Interviewer: The target is bacterial triosephosphate isomerase: MKPILIANWKMKLGLKESLDLTEKIKKGLIKKESKIHDRFIGVQDRWTKKLDVVLCPPFTALSDVRKKIANTGISLGAQDVFWEEKGAYTGEISAMQLKEVGVKYVIIGHSERRQNLNETDEMIHKKMRLALEAGLIPVLCIGETYEERKDGQKDYVIARELIKALQGIKVNDRQKIIISYEPVWVIGTGQAVESDEAELSAKFIKNSLLDLFSKEFIDNNAAIVYGGSVSSRDAKNFFDQPAIDGALVGAASLDAKEFLAIINKILDL

The starting binder is a nanobody: QLQLVESGGGLVQAGGSMRLSCAASRNVHLPLAGWHRQAPGKQRELVAKIVGLLKEYADSVKGRFTISRDNTKNTVYLQMNSLKVEDTAVYYCAALVLSNGRQYWGQGTQVTVSS

Predicted structure:
Amino acid sequence: MKPILIANWKMKLGLKESLDLTEKIKKGLIKKESKIHDRFIGVQDRWTKKLDVVLCPPFTALSDVRKKIANTGISLGAQDVFWEEKGAYTGEISAMQLKEVGVKYVIIGHSERRQNLNETDEMIHKKMRLALEAGLIPVLCIGETYEERKDGQKDYVIARELIKALQGIKVNDRQKIIISYEPVWVIGTGQAVESDEAELSAKFIKNSLLDLFSKEFIDNNAAIVYGGSVSSRDAKNFFDQPAIDGALVGAASLDAKEFLAIINKILDL
Amino acid sequence: QLQLVESGGGLVQAGGSMRLSCAASRNVHLPLAGWHRQAPGKQRELVAKIVGLLKEYADSVKGRFTISRDNTKNTVYLQMNSLKVEDTAVYYCAALVLSNGRQYWGQGTQVTVSS
Repeated sequence: MKPILIANWKMKLGLKESLDLTEKIKKGLIKKESKIHDRFIGVQDRWTKKLDVVLCPPFTALSDVRKKIANTGISLGAQDVFWEEKGAYTGEISAMQLKEVGVKYVIIGHSERRQNLNETDEMIHKKMRLALEAGLIPVLCIGETYEERKDGQKDYVIARELIKALQGIKVNDRQKIIISYEPVWVIGTGQAVESDEAELSAKFIKNSLLDLFSKEFIDNNAAIVYGGSVSSRDAKNFFDQPAIDGALVGAASLDAKEFLAIINKILDL
Repeated sequence: QLQLVESGGGLVQAGGSMRLSCAASRNVHLPLAGWHRQAPGKQRELVAKIVGLLKEYADSVKGRFTISRDNTKNTVYLQMNSLKVEDTAVYYCAALVLSNGRQYWGQGTQVTVSS
């Protein structure tokens, strides 16, 4: 899998702010293309060949952000999806509504939803199934709490969350799944796990997937990303790890300079 | 209803070997399984675990213990070599069951290493 960087903007930006941030990121990526000197090196040196970039704005900004990133190589993601195709579900957003506005990726099971909105493993499973059936790429968030880690339960929690989310789901070679490892105890704190520990967790997740999917699917169609704190100072440490395919970035993605600095570090790989 | 049953414990001389077995009472798939131990007065600690192709060990047992499994027998093994007195503990098997995602524990088997 090509490295991937996913910006989760959460509920932080209004519409104007979302569009302004999108424009700054877009301009920064265009500048990198210009520096590749396509007259001498060719178009194969574009950043799109080395990195996938996904922006996940709030629902209210999806359509307008889509318009700004059209033909840039930047992909659009949603922060959530509902598990029914349509119906009397006031306030929810369906996978087909997301596809209509150009969404390719969807974050499912983020710890903030598990903790604050009572999102259960059963709800997450239904969302995973529907997202895959609709042709979206789900970004499944998993991770242990501090107490679960302290009690030596991390591995059982991670394996259980994967089983609960994915058991019985059939996949084919056109579908992709991203697993975001986000230890709940570091989210929103500015703290990061050591990149070596994140690598061990990614290896564990990859091996846990062998009980659910073929090795061929895991190697070609599954990616594992780090979902804790990432900055331009440590992004390379995570991306250099063999089992880590990218990052799901929160706070650092809300600052165009910092997000572009992360991208600069990754592209120097 | 599902039970994990440990066997193979007992008394052994230091430097000796012992093999523990953990069998599920039904034909189930155990995607994650491990061995834990609790010495008198100590907290329970992970000794070894197996998931997919990955095997991991506590530092205190690396090179001496080997975890393995036989999926046809629904059994997880712990081969313990070069045993030390400090390996004396009650050894517990724990595993997840694929069909329901639930964690199960065995009742434990005593291992006593004499000098």

How does it sit?

Designer: Its three CDR loops lie against a mostly helical patch. The binder's Leu32 and Leu96 meet the target's Tyr156 and Ala159, CDR2 lies along target Phe204 to Leu210, and CDR3 reaches target Gln167. Numbering is sequential along each chain, not by antibody convention. All structures and outcomes here come from computation, not measurement.

Interviewer: In the first round, does the binder with Leu96→Asp bind more or less avidly?

Designer: Far less avidly, by prediction. Leucine rests against the target's Tyr156 and Ala159, and with aspartate no reliable pose emerges. Burying a charge there is probably costly.

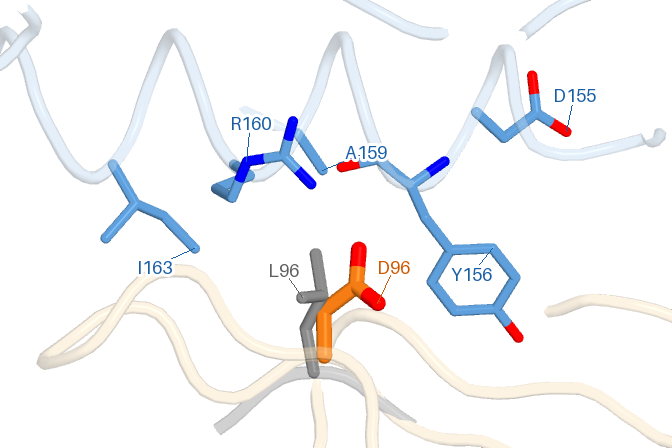
Leu96→Asp overlaid on the earlier pose near target Tyr156 and Ala159, with the old side chain gray, the new orange and target residues blue. Only one of the repeated predictions is pictured each time, with dashes for its possible hydrogen bonds; the description keeps to bonds found in a majority of the models.

Interviewer: Is Gly52→Ala harmful or helpful to the complex?

Designer: Harmful, as modelled. Glycine only grazes the target's Asn207, Leu210 and Asp211. Alanine presses against the first two, but the backbone hydrogen bond from binder Leu54 to Asn207 goes, while Val51 gains one. Even a methyl seems to shift this loop.

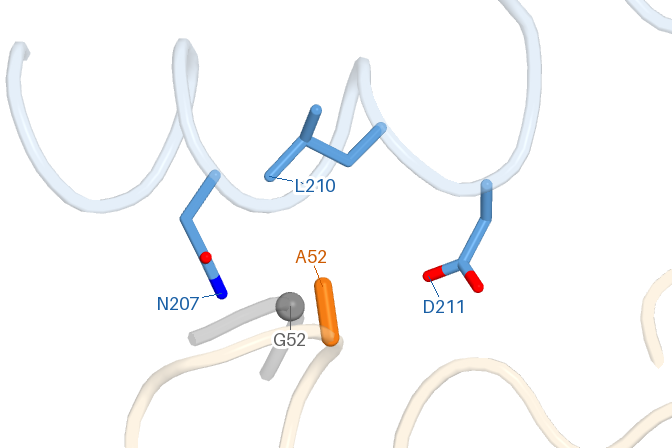
Gly52→Ala beside target Asn207, Leu210 and Asp211.

Interviewer: Is Gly52→Gln with Asn100→Gln better, worse or the same?

Designer: Far worse, in the prediction. Binder Asn100 had a backbone hydrogen bond to target Lys164, and the variant cannot be placed reliably. Crowding at 52 is plausible, but the swaps' effects can't be separated.

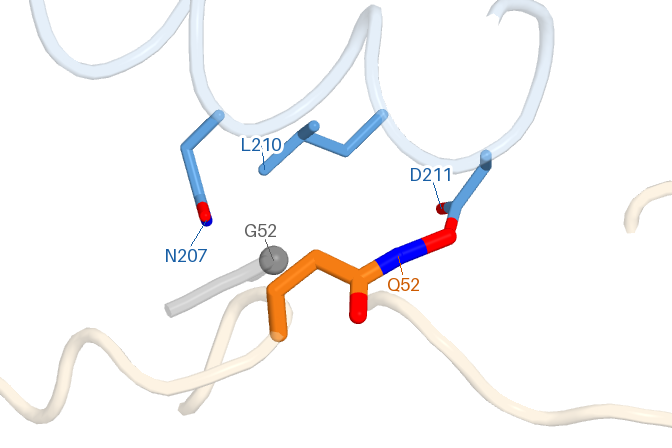
Gly52→Gln beside target Asn207, Leu210 and Asp211.

Interviewer: Tell me if Pro31→Phe compromises binding.

Designer: It doesn't; predicted binding strengthens greatly, making this the best design so far. Proline contacted only the target's Asp211. Phenylalanine also reaches Ala159, Ile163, Ser208 and Leu212, apparently filling a largely nonpolar hollow between helices. Binder Arg69, in the framework, gains a salt bridge to Asp211.

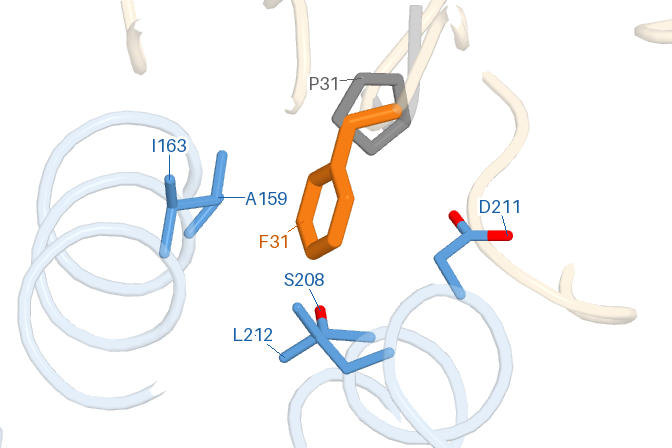
Pro31→Phe among target Ala159, Ile163, Ser208, Asp211 and Leu212.

Interviewer: On that design, does Gly52→Ser help or harm?

Designer: It harms predicted binding. Serine settles against target Leu210, but binder Leu53 loses that contact, and both Leu53 and Leu54 lose their backbone hydrogen bonds to target Asn207. As with alanine, a side chain seems to displace its neighbours.

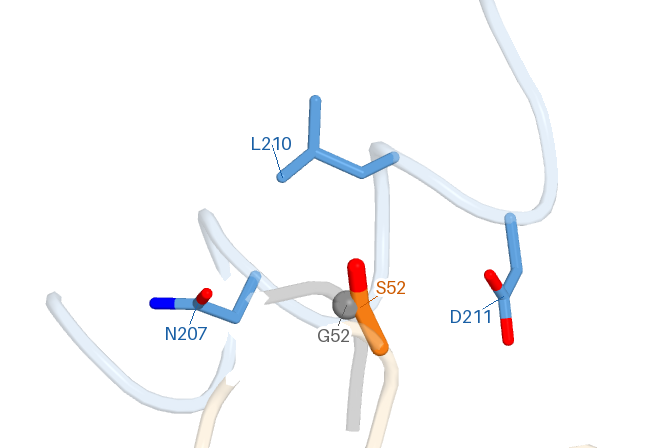
Gly52→Ser beside target Asn207, Leu210 and Asp211.

Interviewer: How should Gln103→Tyr rank against the best design so far?

Designer: About level in predicted binding, so it isn't kept. Either side chain lies against target Tyr156. Binder Ser99 gains a backbone hydrogen bond to target Gln167, without evident benefit.

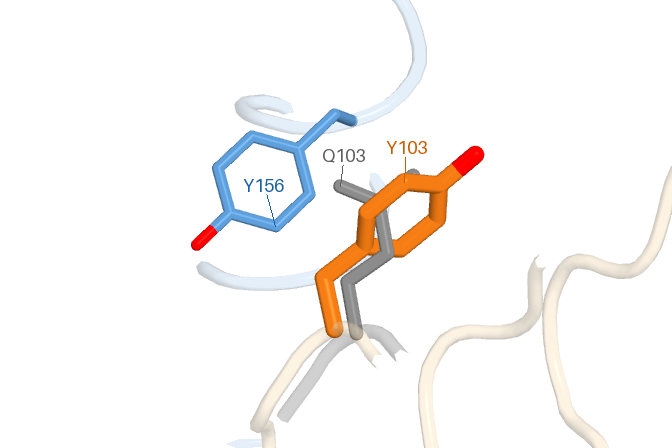
Gln103→Tyr beside target Tyr156.

Interviewer: Does the Val51→Glu variant bind less or more avidly?

Designer: Far less avidly is the prediction. Valine nestles against the target's Phe204, Asn207 and Ser208, while glutamate leaves no trustworthy pose. A carboxylate probably suffers beside an aromatic ring and near the target's acidic Asp211.

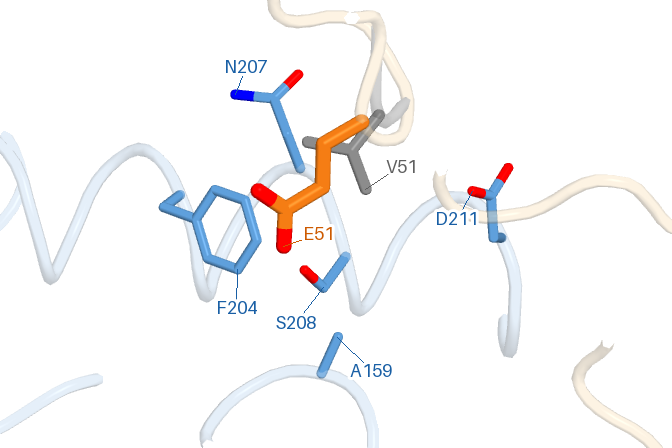
Val51→Glu overlaid on the earlier pose near target Phe204, Asn207, Ser208 and Asp211.

Interviewer: Are His29→Gln and Leu53→Val together harmful or helpful?

Designer: Harmful, as computed. Position 29 nearly loses contact with target Asp211. The shorter valine keeps the backbone hydrogen bond to target Asn207 but no longer reaches Leu210. Either loss could be responsible.

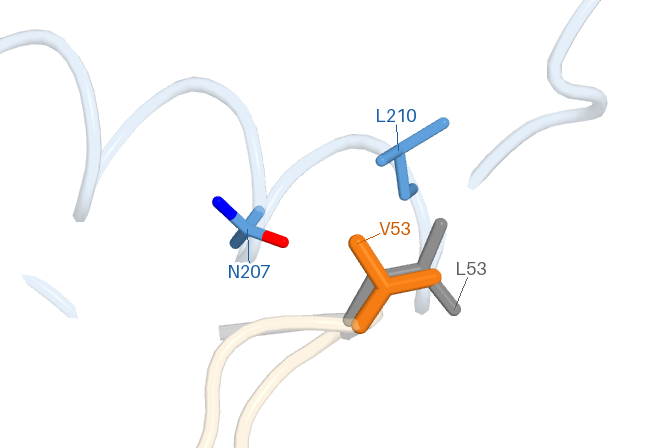
Leu53→Val beside target Asn207 and Leu210.

Interviewer: Is Val51→Ala better, worse or the same for binding?

Designer: Predicted to be worse. Alanine still touches target Phe204 but gives up Asn207 and Ser208. Taken with glutamate, this suggests the site needs nonpolar character and enough bulk.

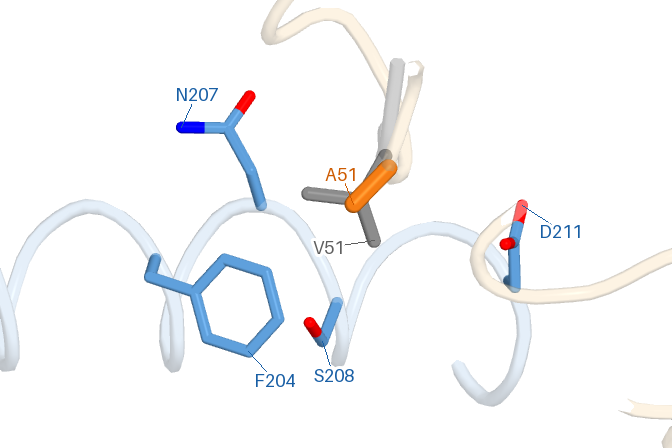
Val51→Ala beside target Phe204, Asn207 and Ser208.

Interviewer: Tell me if Leu32→Lys with Leu98→Asn compromises binding.

Designer: Yes, severely, in the prediction, and the pose becomes uncertain. Leu32 lay against the target's Asp155, Tyr156, Ala159 and Phe204, and Leu98 against Ile163 and Gln167. Polar replacements probably cover those surfaces poorly, though neither swap can be blamed individually.

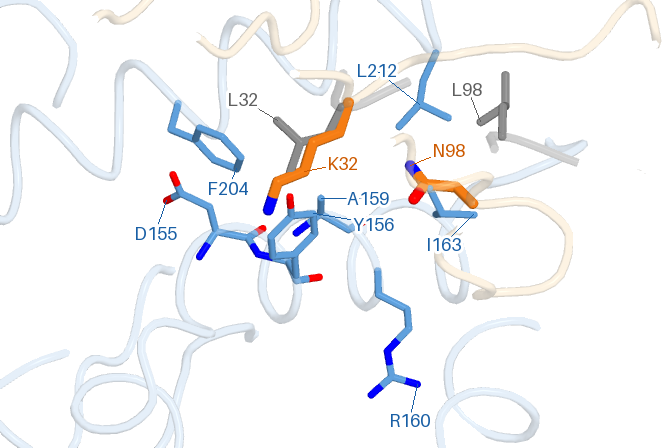
Leu32→Lys and Leu98→Asn overlaid on the earlier pose near target Tyr156, Ala159, Ile163 and Phe204.

Interviewer: Tell me plainly whether Gln103→Leu helps or harms.

Designer: It helps predicted binding and is carried forward. Leucine touches target Tyr156, as glutamine and tyrosine do, so the contacts don't explain the gain. A compact nonpolar side chain may simply fit that ring better.

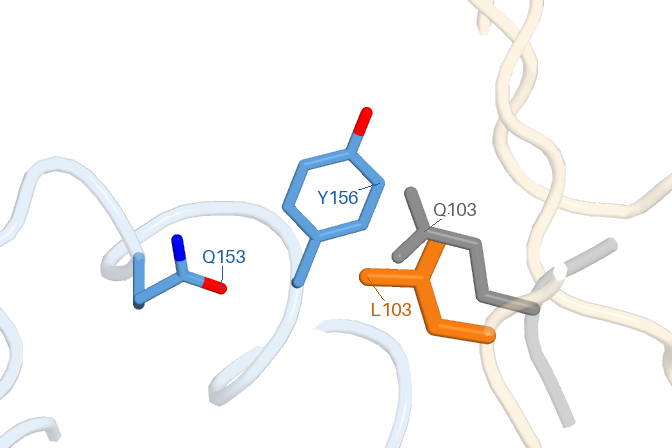
Gln103→Leu beside target Gln153 and Tyr156.

Interviewer: Where does Ser99→Gln with Gly101→Ala rank against the best design so far?

Designer: Above it, by prediction, and both swaps stay. Glycine only brushed the target's Arg160 and Ile163, whereas alanine sits against Ile163 and Lys164. Position 99 loses its backbone hydrogen bond to target Gln167, while binder Leu98 gains contact there. The added methyl may fill a small gap, but this round doesn't isolate it.

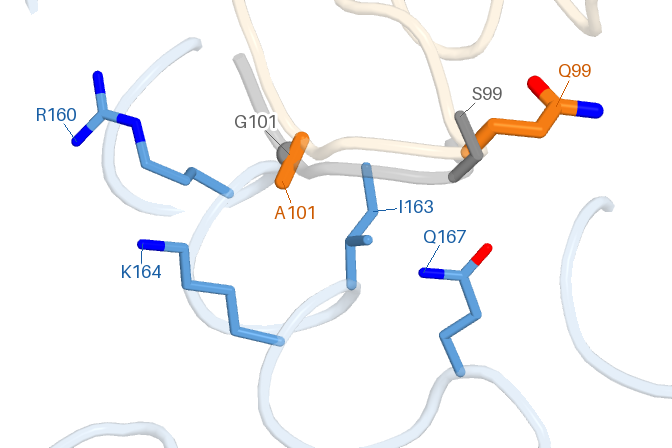
Gly101→Ala and Ser99→Gln near target Arg160, Ile163, Lys164 and Gln167.

Interviewer: With Leu53→Glu, does it bind less or more avidly?

Designer: About equally, as modelled, so leucine stays. Glutamate keeps both the backbone hydrogen bond to target Asn207 and the contact with Leu210. Its methylenes may stand in for leucine while the charge stays in water.

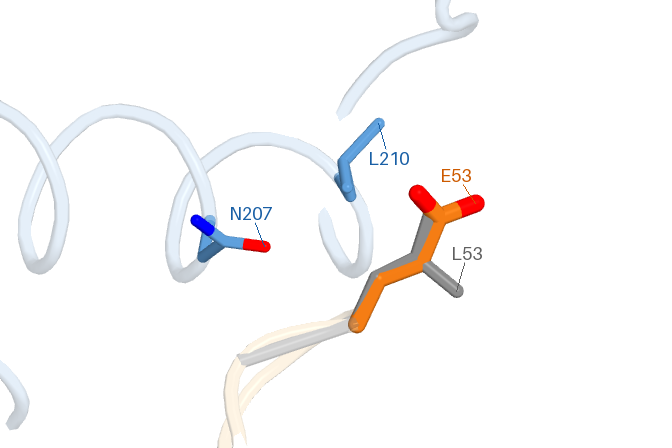
Leu53→Glu beside target Asn207 and Leu210.

Interviewer: Is Gly52→Ser with Ala101→Trp harmful or helpful?

Designer: Very harmful, by prediction, with no dependable placement. Serine alone did less damage on an earlier design, so tryptophan probably adds to it, perhaps by overfilling alanine's spot against target Ile163 and Lys164.

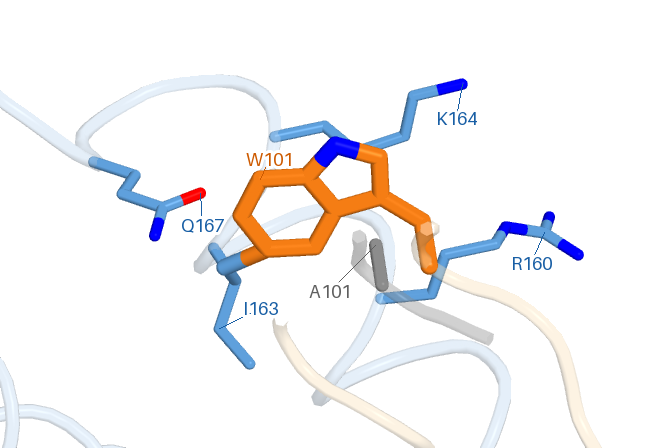
Ala101→Trp near target Arg160, Ile163, Lys164 and Gln167.

Interviewer: Is Phe31→Asn better, worse or the same?

Designer: Worse in computed binding. Asparagine forms hydrogen bonds to the target's Ser208 and Asp211 and still touches Ile163, but loses Ala159 and Leu212. Those bonds, made at the expense of bonds to water, apparently can't replace a buried ring.

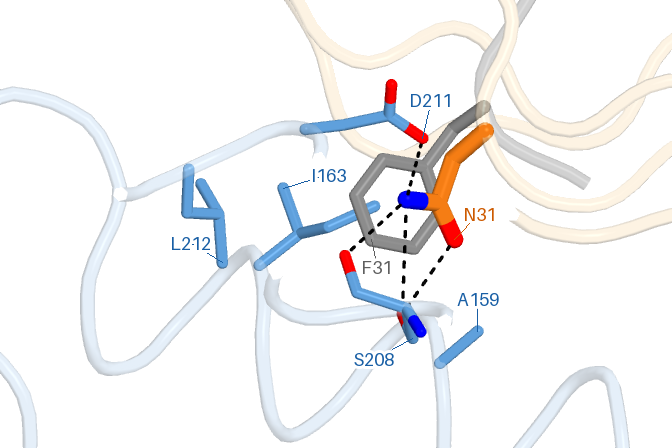
Phe31→Asn among target Ala159, Ile163, Ser208, Asp211 and Leu212.

Interviewer: Do Gly52→Glu and Leu54→His together compromise binding?

Designer: Yes, predicted binding falls sharply. Glutamate meets target Leu210 and Asp211, bringing like charges together. Histidine hydrogen-bonds to target Asn207 but lacks leucine's contact with Phe204, and binder Leu53 loses its hold on Asn207 and Leu210. New contacts with target Asp155 and Tyr156 evidently don't compensate. Both swaps may contribute.

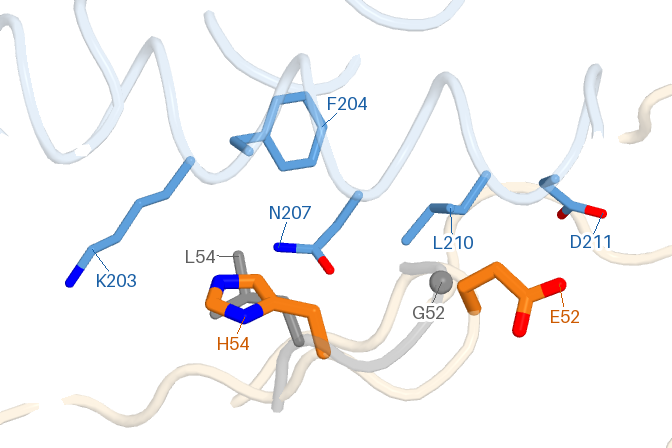
Leu54→His and Gly52→Glu near target Phe204, Asn207, Leu210 and Asp211.

Interviewer: Plainly, does Ala101→Asp help or harm?

Designer: It harms predicted binding greatly. Alanine fitted against target Ile163 and Lys164, and aspartate gives no credible pose, despite positive charges nearby. As with tryptophan, space may be too tight, and a carboxylate would also have to shed water.

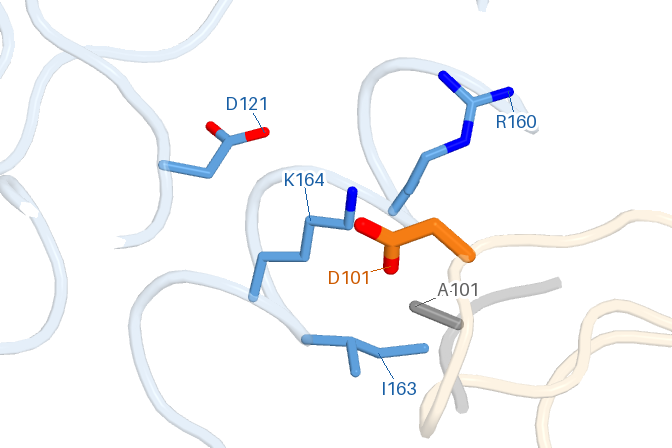
Ala101→Asp overlaid on the earlier pose near target Arg160, Ile163 and Lys164.

Interviewer: Which design comes out best overall?

Designer: The one carrying Pro31→Phe, Ser99→Gln, Gly101→Ala and Gln103→Leu. It is predicted to bind far better than the start, with a confidently modelled interface.

Its sequence is: QLQLVESGGGLVQAGGSMRLSCAASRNVHLFLAGWHRQAPGKQRELVAKIVGLLKEYADSVKGRFTISRDNTKNTVYLQMNSLKVEDTAVYYCAALVLQNARLYWGQGTQVTVSS

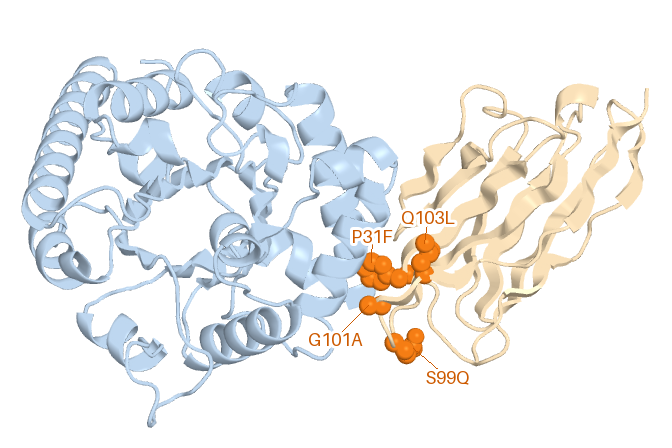
The final complex, with the target pale blue, the binder pale orange and the side chains changed from the start as orange spheres.

Interviewer: What does this target want from a binder?

Designer: The predictions favor well-sized nonpolar side chains across its helices. On the binder, that means phenylalanine at 31, between target Ile163 and Leu212; valine at 51, against Phe204; leucine at 96, against Ala159; and leucine at 103, against Tyr156. Leucines at 32, 54 and 98 and a small alanine at 101 also look suitable, though their support comes mostly from paired swaps.

Around that core, the predictions favor glycine at 52, which seems to preserve CDR2's backbone hydrogen bonds to target Asn207. Binder Lys49 and Arg69 form modelled salt bridges to target Asp155 and Asp211, though no round tests them. Position 53 tolerates glutamate, but avoid acidic residues at 51, 96 and 101, side chains at 52, probably bulk at 101, and trading the ring at 31 for hydrogen bonds.